# Mutating a nanobody against orotate phosphoribosyltransferase

The nanobody covers a patch formed by two helices and the neighbouring loops of an orotate phosphoribosyltransferase from unclassified Acidobacteriota. The patch mixes charged and polar side chains with small hydrophobic surfaces and exposed backbone. All structures and binding effects here are computed, and however plausible, none has been measured.

Target sequence: MQFRERLKQVLCEKSVKRGSFVLSSGKTSNYYLDARLTTLDSEGALCTGMAVLEVLKTLQPYPKAIGGLTMGADPIVAVVAALSHQQALLNQGVGGQVGPPVSGFLVRKEPKKHGTQQYIEGWQGAPGDPVVIVDDVCTTGGSTLKAIEQAQRAGYRVIAAICLVDREEGGREAIEKHCPFYPLFTARELLAAPETKATSGAA

Starting nanobody: EVQLVESGGGLVQPGGSLRLSCVGSGRDFEYYVMGWYRQAPGQEPEFLARITYSGITEYADSVKGRFTISRDLAKSTVYLQMDYLKPEDTAVYYCNAELVARGREAWGQGTQVTVSS

A model of the two together, with the target as the first chain:
């Protein structure tokens, strides 16, 4: 509970900027969102990993791995893997774990040159192994769908997709054709926050 | 070992339609990515379409809008619906199954499609 609420605050403070912007797509927007300012922040990374782990705990079956398209997913994947292992170590003496540690993989935009046509880096699983796809920001769903496609081409069972922020630009509908989708926040709810602090990092 | 059997080829007039089928079997077949390729005499094989088990598709530009790949997991069958056929679509059509991360790949025997007036 505390981590999700704190994550919302960090996203609002560090990642959301209001104004008039031209996005990388060429479209204009009245806000800009750079989730990496949160996922690469020391507190933001912790809160992100913990919030994602809470979602993973609700899934059936429990995933063996989490992964996503480079580069937005990379900090999230690494933090979730590390925190899941730490939780396993802390529970070792009490007899039961809710689930085993979750390993991470990354999906390349282009295959590895020469020798292998591999898009997957990191954890290697078996056909049918349950995995989760994560991304930092979902717009049309294209990045998440690319990661789902490559995980499925590797033989994995993609049981869910997670993003930190859903911009509500059609991505949910596109992703849900292929697996359940769990956004942690929507852009609308982040923009509904009363106001951001005047300065961040100024001290 | 994955085994693939194509069917549905034949002779068709320009502008016509055909539906190819490919029935697969074998261990873990449900997780294989299914695809279609074609090869005309004296030419290299050409990728046409592929589909994952959840239905994510990819098409070659040469057939986008005319060909549709689909999959019935319960019947272990993949289909290629081919519309608005042209004489240049004449080729042997091959079904393909792959697990890229495992380096596993299987091919069907091919089925002839001839588009001729």
């Amino acid at each position: 509970m505390q981590f999700r609420e704190r994550l919302k605050q960090v996203l609002c403070e560090k990642s959301v900027k209001r104004g008039s912007f031209v996005l990388s797509s060429g479209k204009t927007s009245n806000y800009y969102l750079d989730a990496r300012l949160t996922t690469l922040d020391s507190e933001g990374a912790l809160c992100t990993g913990m919030a994602v782990l809470e979602v993973l705990k609700t899934l059936q079956p429990y995933p063996k791995a989490i992964g996503g398209l480079t580069m937005g997913a990379d900090p999230i994947v690494a933090v979730v893997a590390a925190l899941s292992h730490q939780q396993a170590l802390l529970n070792q003496g009490v007899g039961g774990q809710v689930g085993p540690p979750v390993s991470g993989f990354l999906v390349r935009k282009e295959p590895k040159k020469h020798g292998t046509q591999q898009y997957i880096e990191g954890w290697q699983g078996a056909p049918g192994d349950p995995v989760v796809i994560v991304d930092d920001v979902c717009t049309t769903g294209g990045s998440t769908l690319k990661a789902i496609e490559q995980a499925q081409r590797a033989g994995y069972r993609v049981i869910a997709a997670i993003c930190l922020v859903d911009r509500e630009e059609g991505g949910r509908e596109a992703i849900e054709k292929h697996c359940p989708f769990y956004p942690l926040f929507t852009a609308r709810e982040l923009l509904a926050a009363p106001e951001t602090k005047a300065t961040s990092g100024a001290a | 070992e994955v085994q693939l059997v194509e069917s549905g080829g034949g002779l068709v007039q320009p502008g016509g339609s055909l539906r190819l089928s490919c029935v697969g079997s074998g261990r873990d077949f449900e997780y294989y990515v299914m695809g279609w390729y074609r090869q005309a005499p004296g030419q290299e094989p050409e990728f046409l379409a592929r589909i994952t088990y959840s239905g994510i598709t990819e098409y070659a530009d040469s057939v986008k809008g005319r060909f549709t790949i689909s999959r019935d997991l319960a019947k272990s069958t993949v289909y290629l619906q081919m519309d608005y056929l042209k004489p240049e679509d004449t080729a042997v059509y091959y079904c393909n199954a792959e697990l890229v991360a495992r380096g596993r790949e299987a091919w069907g025997q091919g089925t002839q499609v001839t588009v001729s007036s």

Residues are numbered sequentially along each chain, without an antibody numbering scheme. Each candidate adds one nanobody mutation to the best design so far and is compared with that design.

## 1. Leu99Ile

Leu99, in CDR3, rests against the target's Pro127. With isoleucine here, the nanobody is predicted to bind more tightly, and the mutation is kept. Ile99 reaches both Pro127 and the target's Ala154. The nanobody's Ala101 loses Ala154, while its Tyr31 and Val100 gain contacts. Branching closer to the backbone probably suits this nonpolar spot.

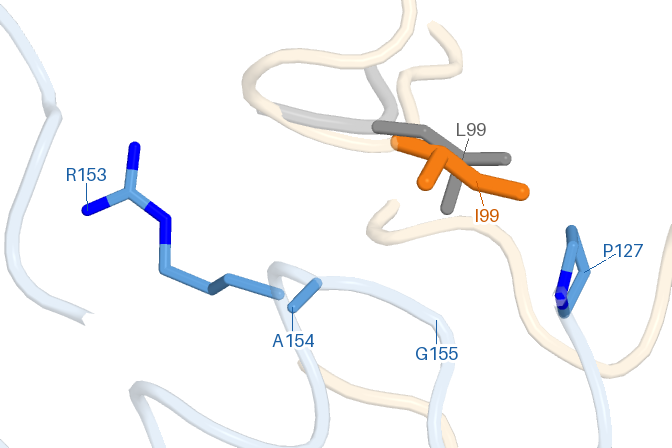
Leu99Ile near Pro127 and Ala154, with the old side chain in gray, the new one in orange and target residues in blue. These views use one predicted model apiece and draw its polar contacts as dashes; the text goes by what most predictions agree on, which may be fewer bonds.

## 2. Tyr53Asn

Tyr53, in CDR2, lies against the target's Gln152 and Tyr156 and hydrogen-bonds to the backbone of Tyr156 and Val158. Asparagine is expected to leave affinity about the same, so tyrosine stays. Asn53 makes no lasting contact, which suggests that the ring's interactions add little on balance.

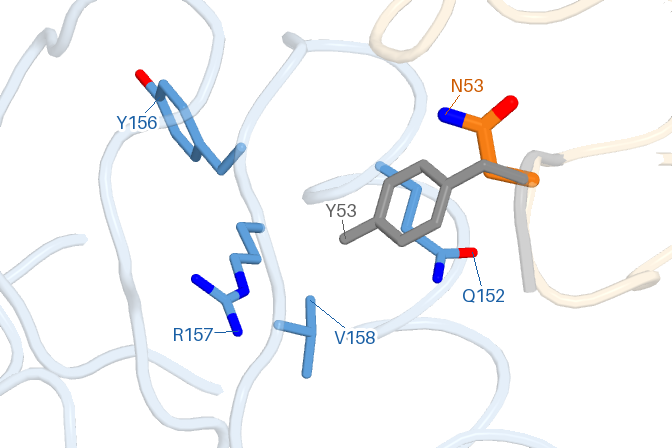
Tyr53Asn with the target's Gln152, Tyr156, Arg157 and Val158.

## 3. Gly55Tyr

Gly55, in CDR2, only grazes the target's His178. The tyrosine candidate is predicted to bind much more weakly and is dropped. Tyr55 also hardly meets His178, and the neighbouring Ser54 loses a hydrogen bond to that histidine. The loop may need glycine's backbone freedom to position Ser54.

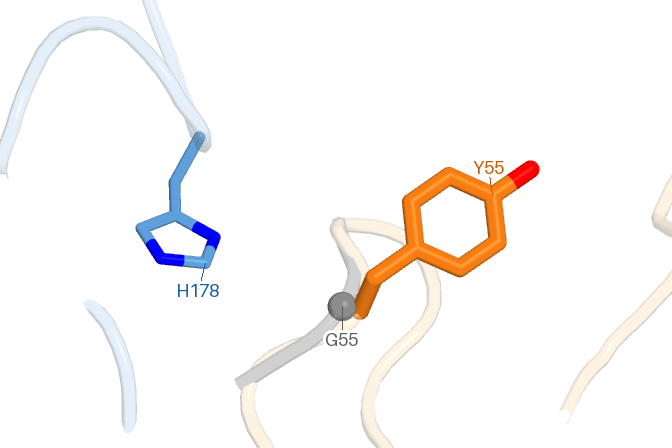
Gly55Tyr beside the target's His178.

## 4. Tyr53Gln

Glutamine replaces the CDR2 tyrosine that touches the target's Gln152, Tyr156 and Val158. This is expected to enhance affinity, and the candidate becomes the best design so far. Gln53 lies against Gln152 and hydrogen-bonds to its backbone, while the nanobody's Thr52 gains contact with the target's Glu149. One carbon longer than asparagine, glutamine seems able to reach the target without tyrosine's bulk.

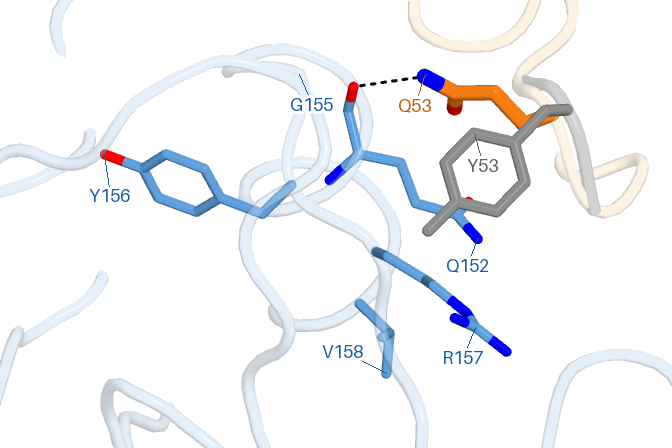
Tyr53Gln with the target's Gln152 and the stretch from Gly155 to Val158.

## 5. Ile99Leu

Ile99, now touching the target's Pro127, Ala154 and Gly155, reverts to leucine. The nanobody is predicted to bind more weakly, so isoleucine remains. Leu99 keeps only Pro127. The two side chains are isomers, which points to shape as the deciding factor.

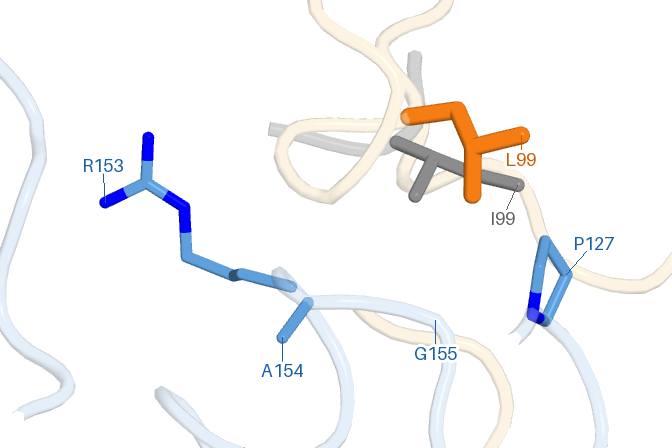
Ile99Leu among the target's Pro127, Arg153, Ala154 and Gly155.

## 6. Ser54Gly

Ser54, in CDR2, hydrogen-bonds to the target's Gln152 and His178, sits against His178 and also bonds to it through the nanobody backbone. Glycine is expected to reduce affinity sharply and is not adopted. Of those interactions, only the backbone bond survives. The serine hydroxyl probably anchors the loop between the two target helices.

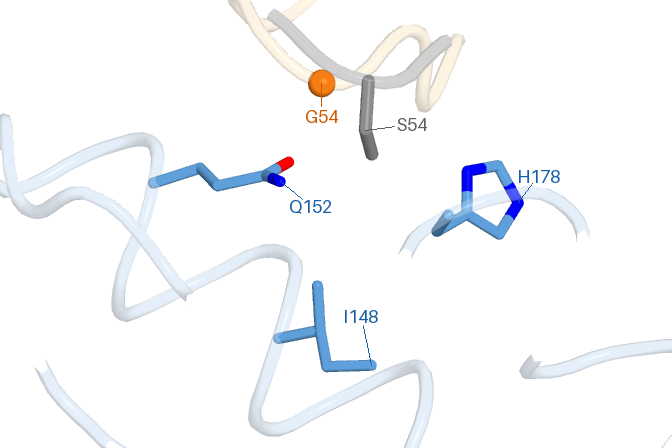
Ser54Gly with the target's Ile148, Gln152 and His178.

## 7. Ile56Ala

Ile56, in CDR2, nestles against the target's Ile148, Glu149 and His178. With alanine, the candidate is predicted to bind far more weakly and is set aside. No reliable binding pose emerges, so new contacts cannot be assigned. A methyl group is presumably too small to cover this partly hydrophobic surface.

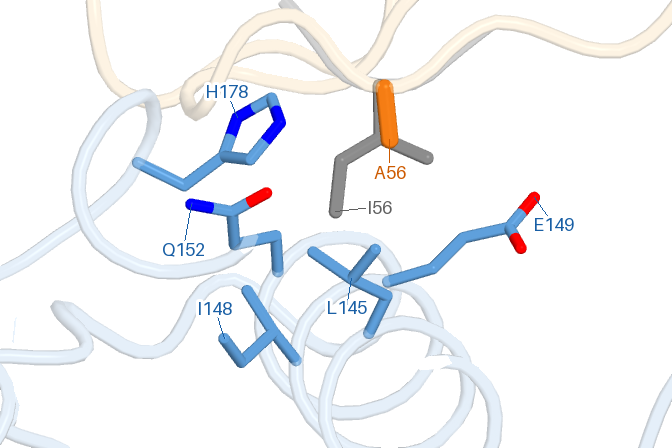
Ile56Ala laid onto the earlier design's pose, near the target's Ile148, Glu149 and His178.

## 8. Ile56Ser

Serine takes the place of the same isoleucine, which contacts the target's Ile148, Glu149 and His178. This mutation is expected to reduce affinity greatly, and Ile56 stays. The model again cannot place the nanobody with confidence. A hydroxyl apparently cannot make up for the missing nonpolar bulk.

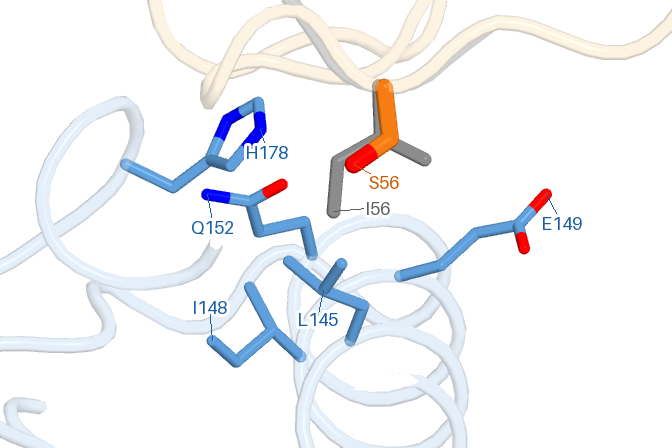
Ile56Ser superimposed on the earlier design's pose, with the target's Ile148, Glu149 and His178.

## 9. Val100Ser

Val100, in CDR3, touches the target's Gln117 and Arg153 and shares a backbone-to-backbone hydrogen bond with Arg153. The serine version is predicted to bind more weakly and goes no further. The backbone bond persists, but contact with both residues is otherwise lost. Valine's methyl groups likely help by covering the nonpolar parts of these long side chains.

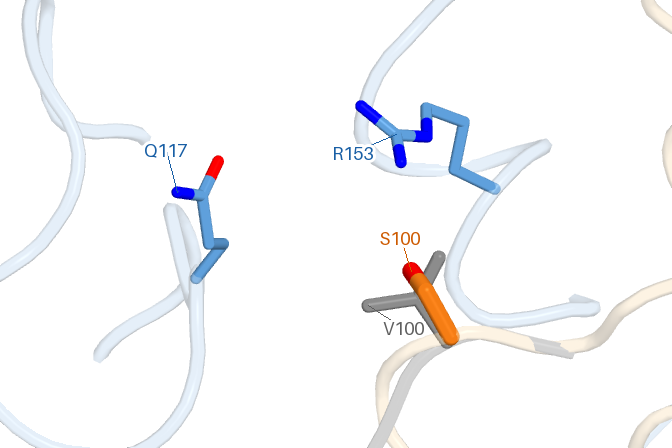
Val100Ser with the target's Gln117 and Arg153.

## 10. Val33Thr

Val33, in CDR1, lies against the target's Arg153. Threonine is expected to enhance affinity and is carried forward. Thr33 keeps that contact. Elsewhere, the nanobody's Asp28 picks up the target's Pro127, Tyr31 reaches Gly155, and Gln53 bonds to the Tyr156 backbone. A more polar group of similar shape may suit the charged neighbour, though Thr33 shows no new bond to explain the gain.

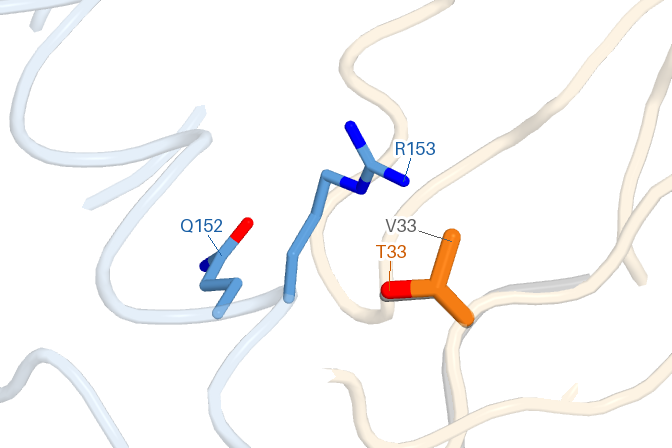
Val33Thr next to the target's Gln152 and Arg153.

## 11. Thr33Arg

Arginine replaces Thr33, which rests on the target's Arg153. The nanobody is predicted to bind much more weakly, so threonine is retained. The model finds no convincing arrangement of the complex. A long, positive side chain probably crowds and repels Arg153 where the compact valine and threonine fit.

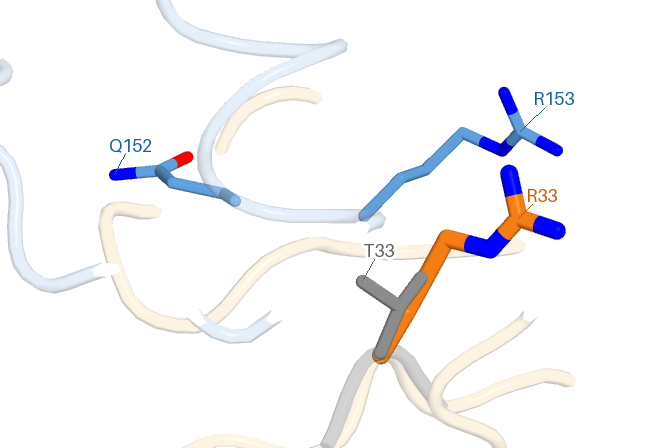
Thr33Arg with the target's Gln152 and Arg153.

## 12. Arg50Tyr

Arg50, in CDR2, touches the target's Arg153, bringing like charges close together. Tyrosine is expected to make little difference to affinity and is not taken up. Tyr50 contacts Arg153 and the target's Glu149, and hydrogen-bonds to the latter. However, the nanobody's Glu98 loses its salt bridge to Arg153, which may cancel the new bond and the relief from repulsion.

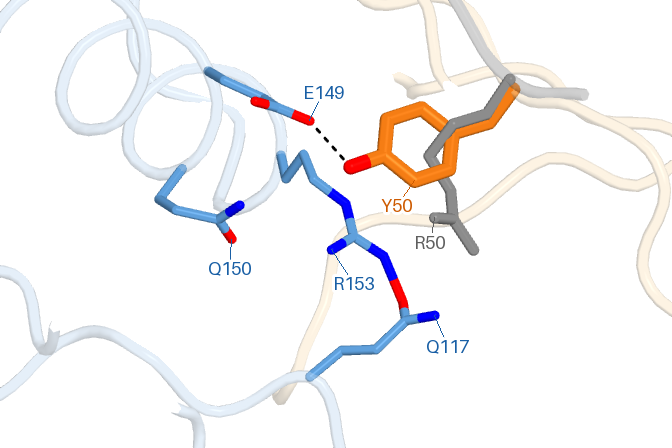
Arg50Tyr with the target's Gln117, Glu149, Gln150 and Arg153.

## 13. Arg102Gly

Arg102, in CDR3, hydrogen-bonds to the backbone of the target's Gly125. With glycine, the candidate is predicted to bind about as tightly, and the best design so far stands. Gly102 has no stable contact, and the nanobody's Ile99 loses Ala154. The arginine's bond seems to be worth little, perhaps because water can replace it.

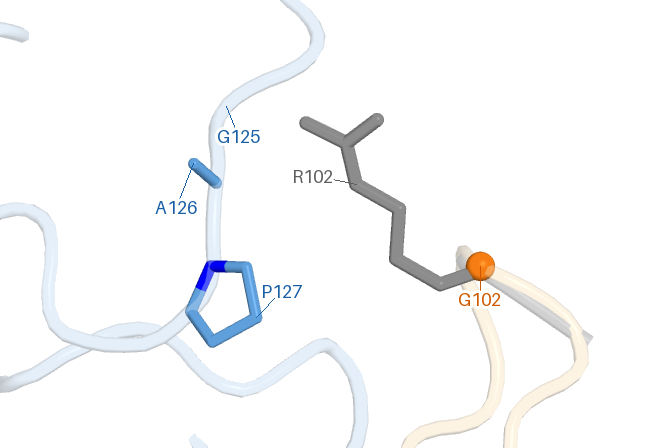
Arg102Gly by the target's Gly125, Ala126 and Pro127.

## 14. Ile56Ser

Serine is tried at position 56 in the design that now carries Thr33, where isoleucine still meets the target's Ile148, Glu149 and His178. It is expected to reduce affinity severely and is discarded. Once more there is no dependable pose, suggesting that the CDR1 mutation has not eased the reliance on this side chain.

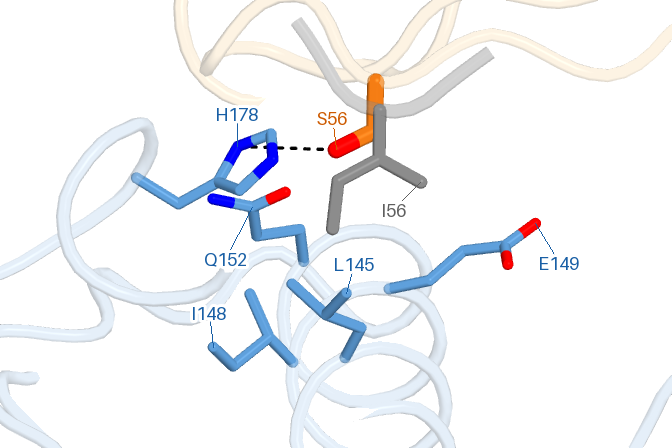
Ile56Ser with the target's Leu145, Ile148, Glu149, Gln152 and His178.

## 15. Ile56Tyr

Tyrosine replaces Ile56 against the target's Ile148, Glu149 and His178. The candidate is predicted to bind more weakly, though the loss is smaller than with alanine or serine, and isoleucine stays. Tyr56 keeps Glu149 and His178 but trades Ile148 for Leu145, and the nanobody's Thr52 loses Glu149. Bulk appears to preserve the pose, but a flat ring seems to fit less well than a branched chain.

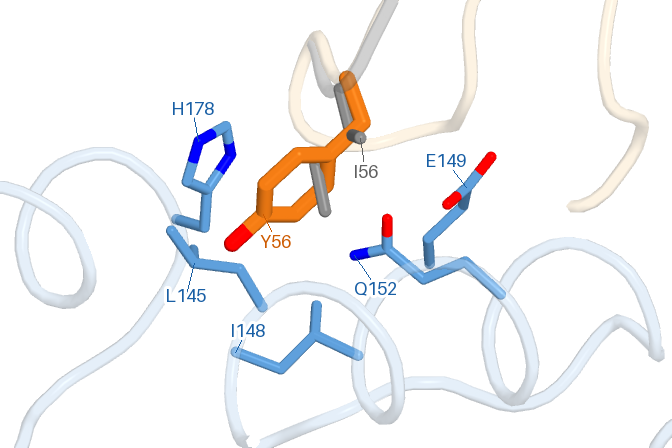
Ile56Tyr among the target's Leu145, Ile148, Glu149 and His178.

## The final design and what the target favors

The best design overall is candidate 10, which combines Val33Thr, Tyr53Gln and Leu99Ile. It is predicted to bind far more tightly than the starting nanobody, with a confidently modelled interface.

Final nanobody: EVQLVESGGGLVQPGGSLRLSCVGSGRDFEYYTMGWYRQAPGQEPEFLARITQSGITEYADSVKGRFTISRDLAKSTVYLQMDYLKPEDTAVYYCNAEIVARGREAWGQGTQVTVSS

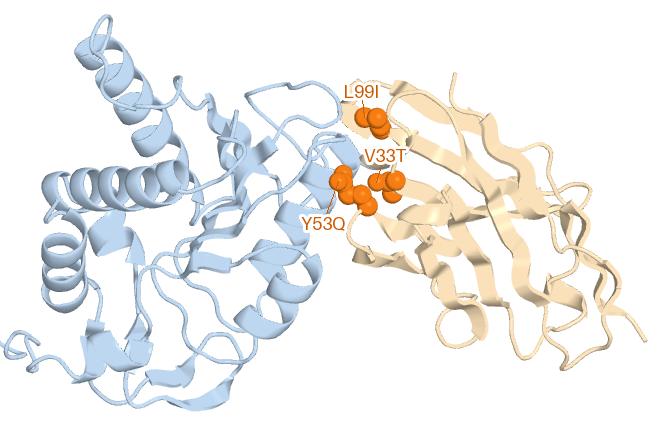
The final complex, with the target in pale blue, the nanobody in pale orange and the side chains that differ from the start as orange spheres.

The predictions favor an interface anchored by CDR2. Position 56 wants a branched hydrophobic side chain against the target's Ile148, Glu149 and His178, and position 54 a serine that bonds to Gln152 and His178. Glycine suits position 55 between them, and glutamine is the best residue tried at 53.

Around the target's Arg153, the predictions favor compact, branched side chains: threonine at nanobody position 33, valine at 100, and isoleucine at 99, which spans Pro127, Ala154 and Gly155. The Glu98 salt bridge may be worth preserving, though it is never tested alone. Positions 50 and 102 each tolerate the one substitution tried.

The changes to avoid are small residues at 56, loss of the hydroxyl at 54, tyrosine at 55 and arginine at 33. Tyrosine at 56, leucine at 99 and serine at 100 carry smaller but clear predicted costs.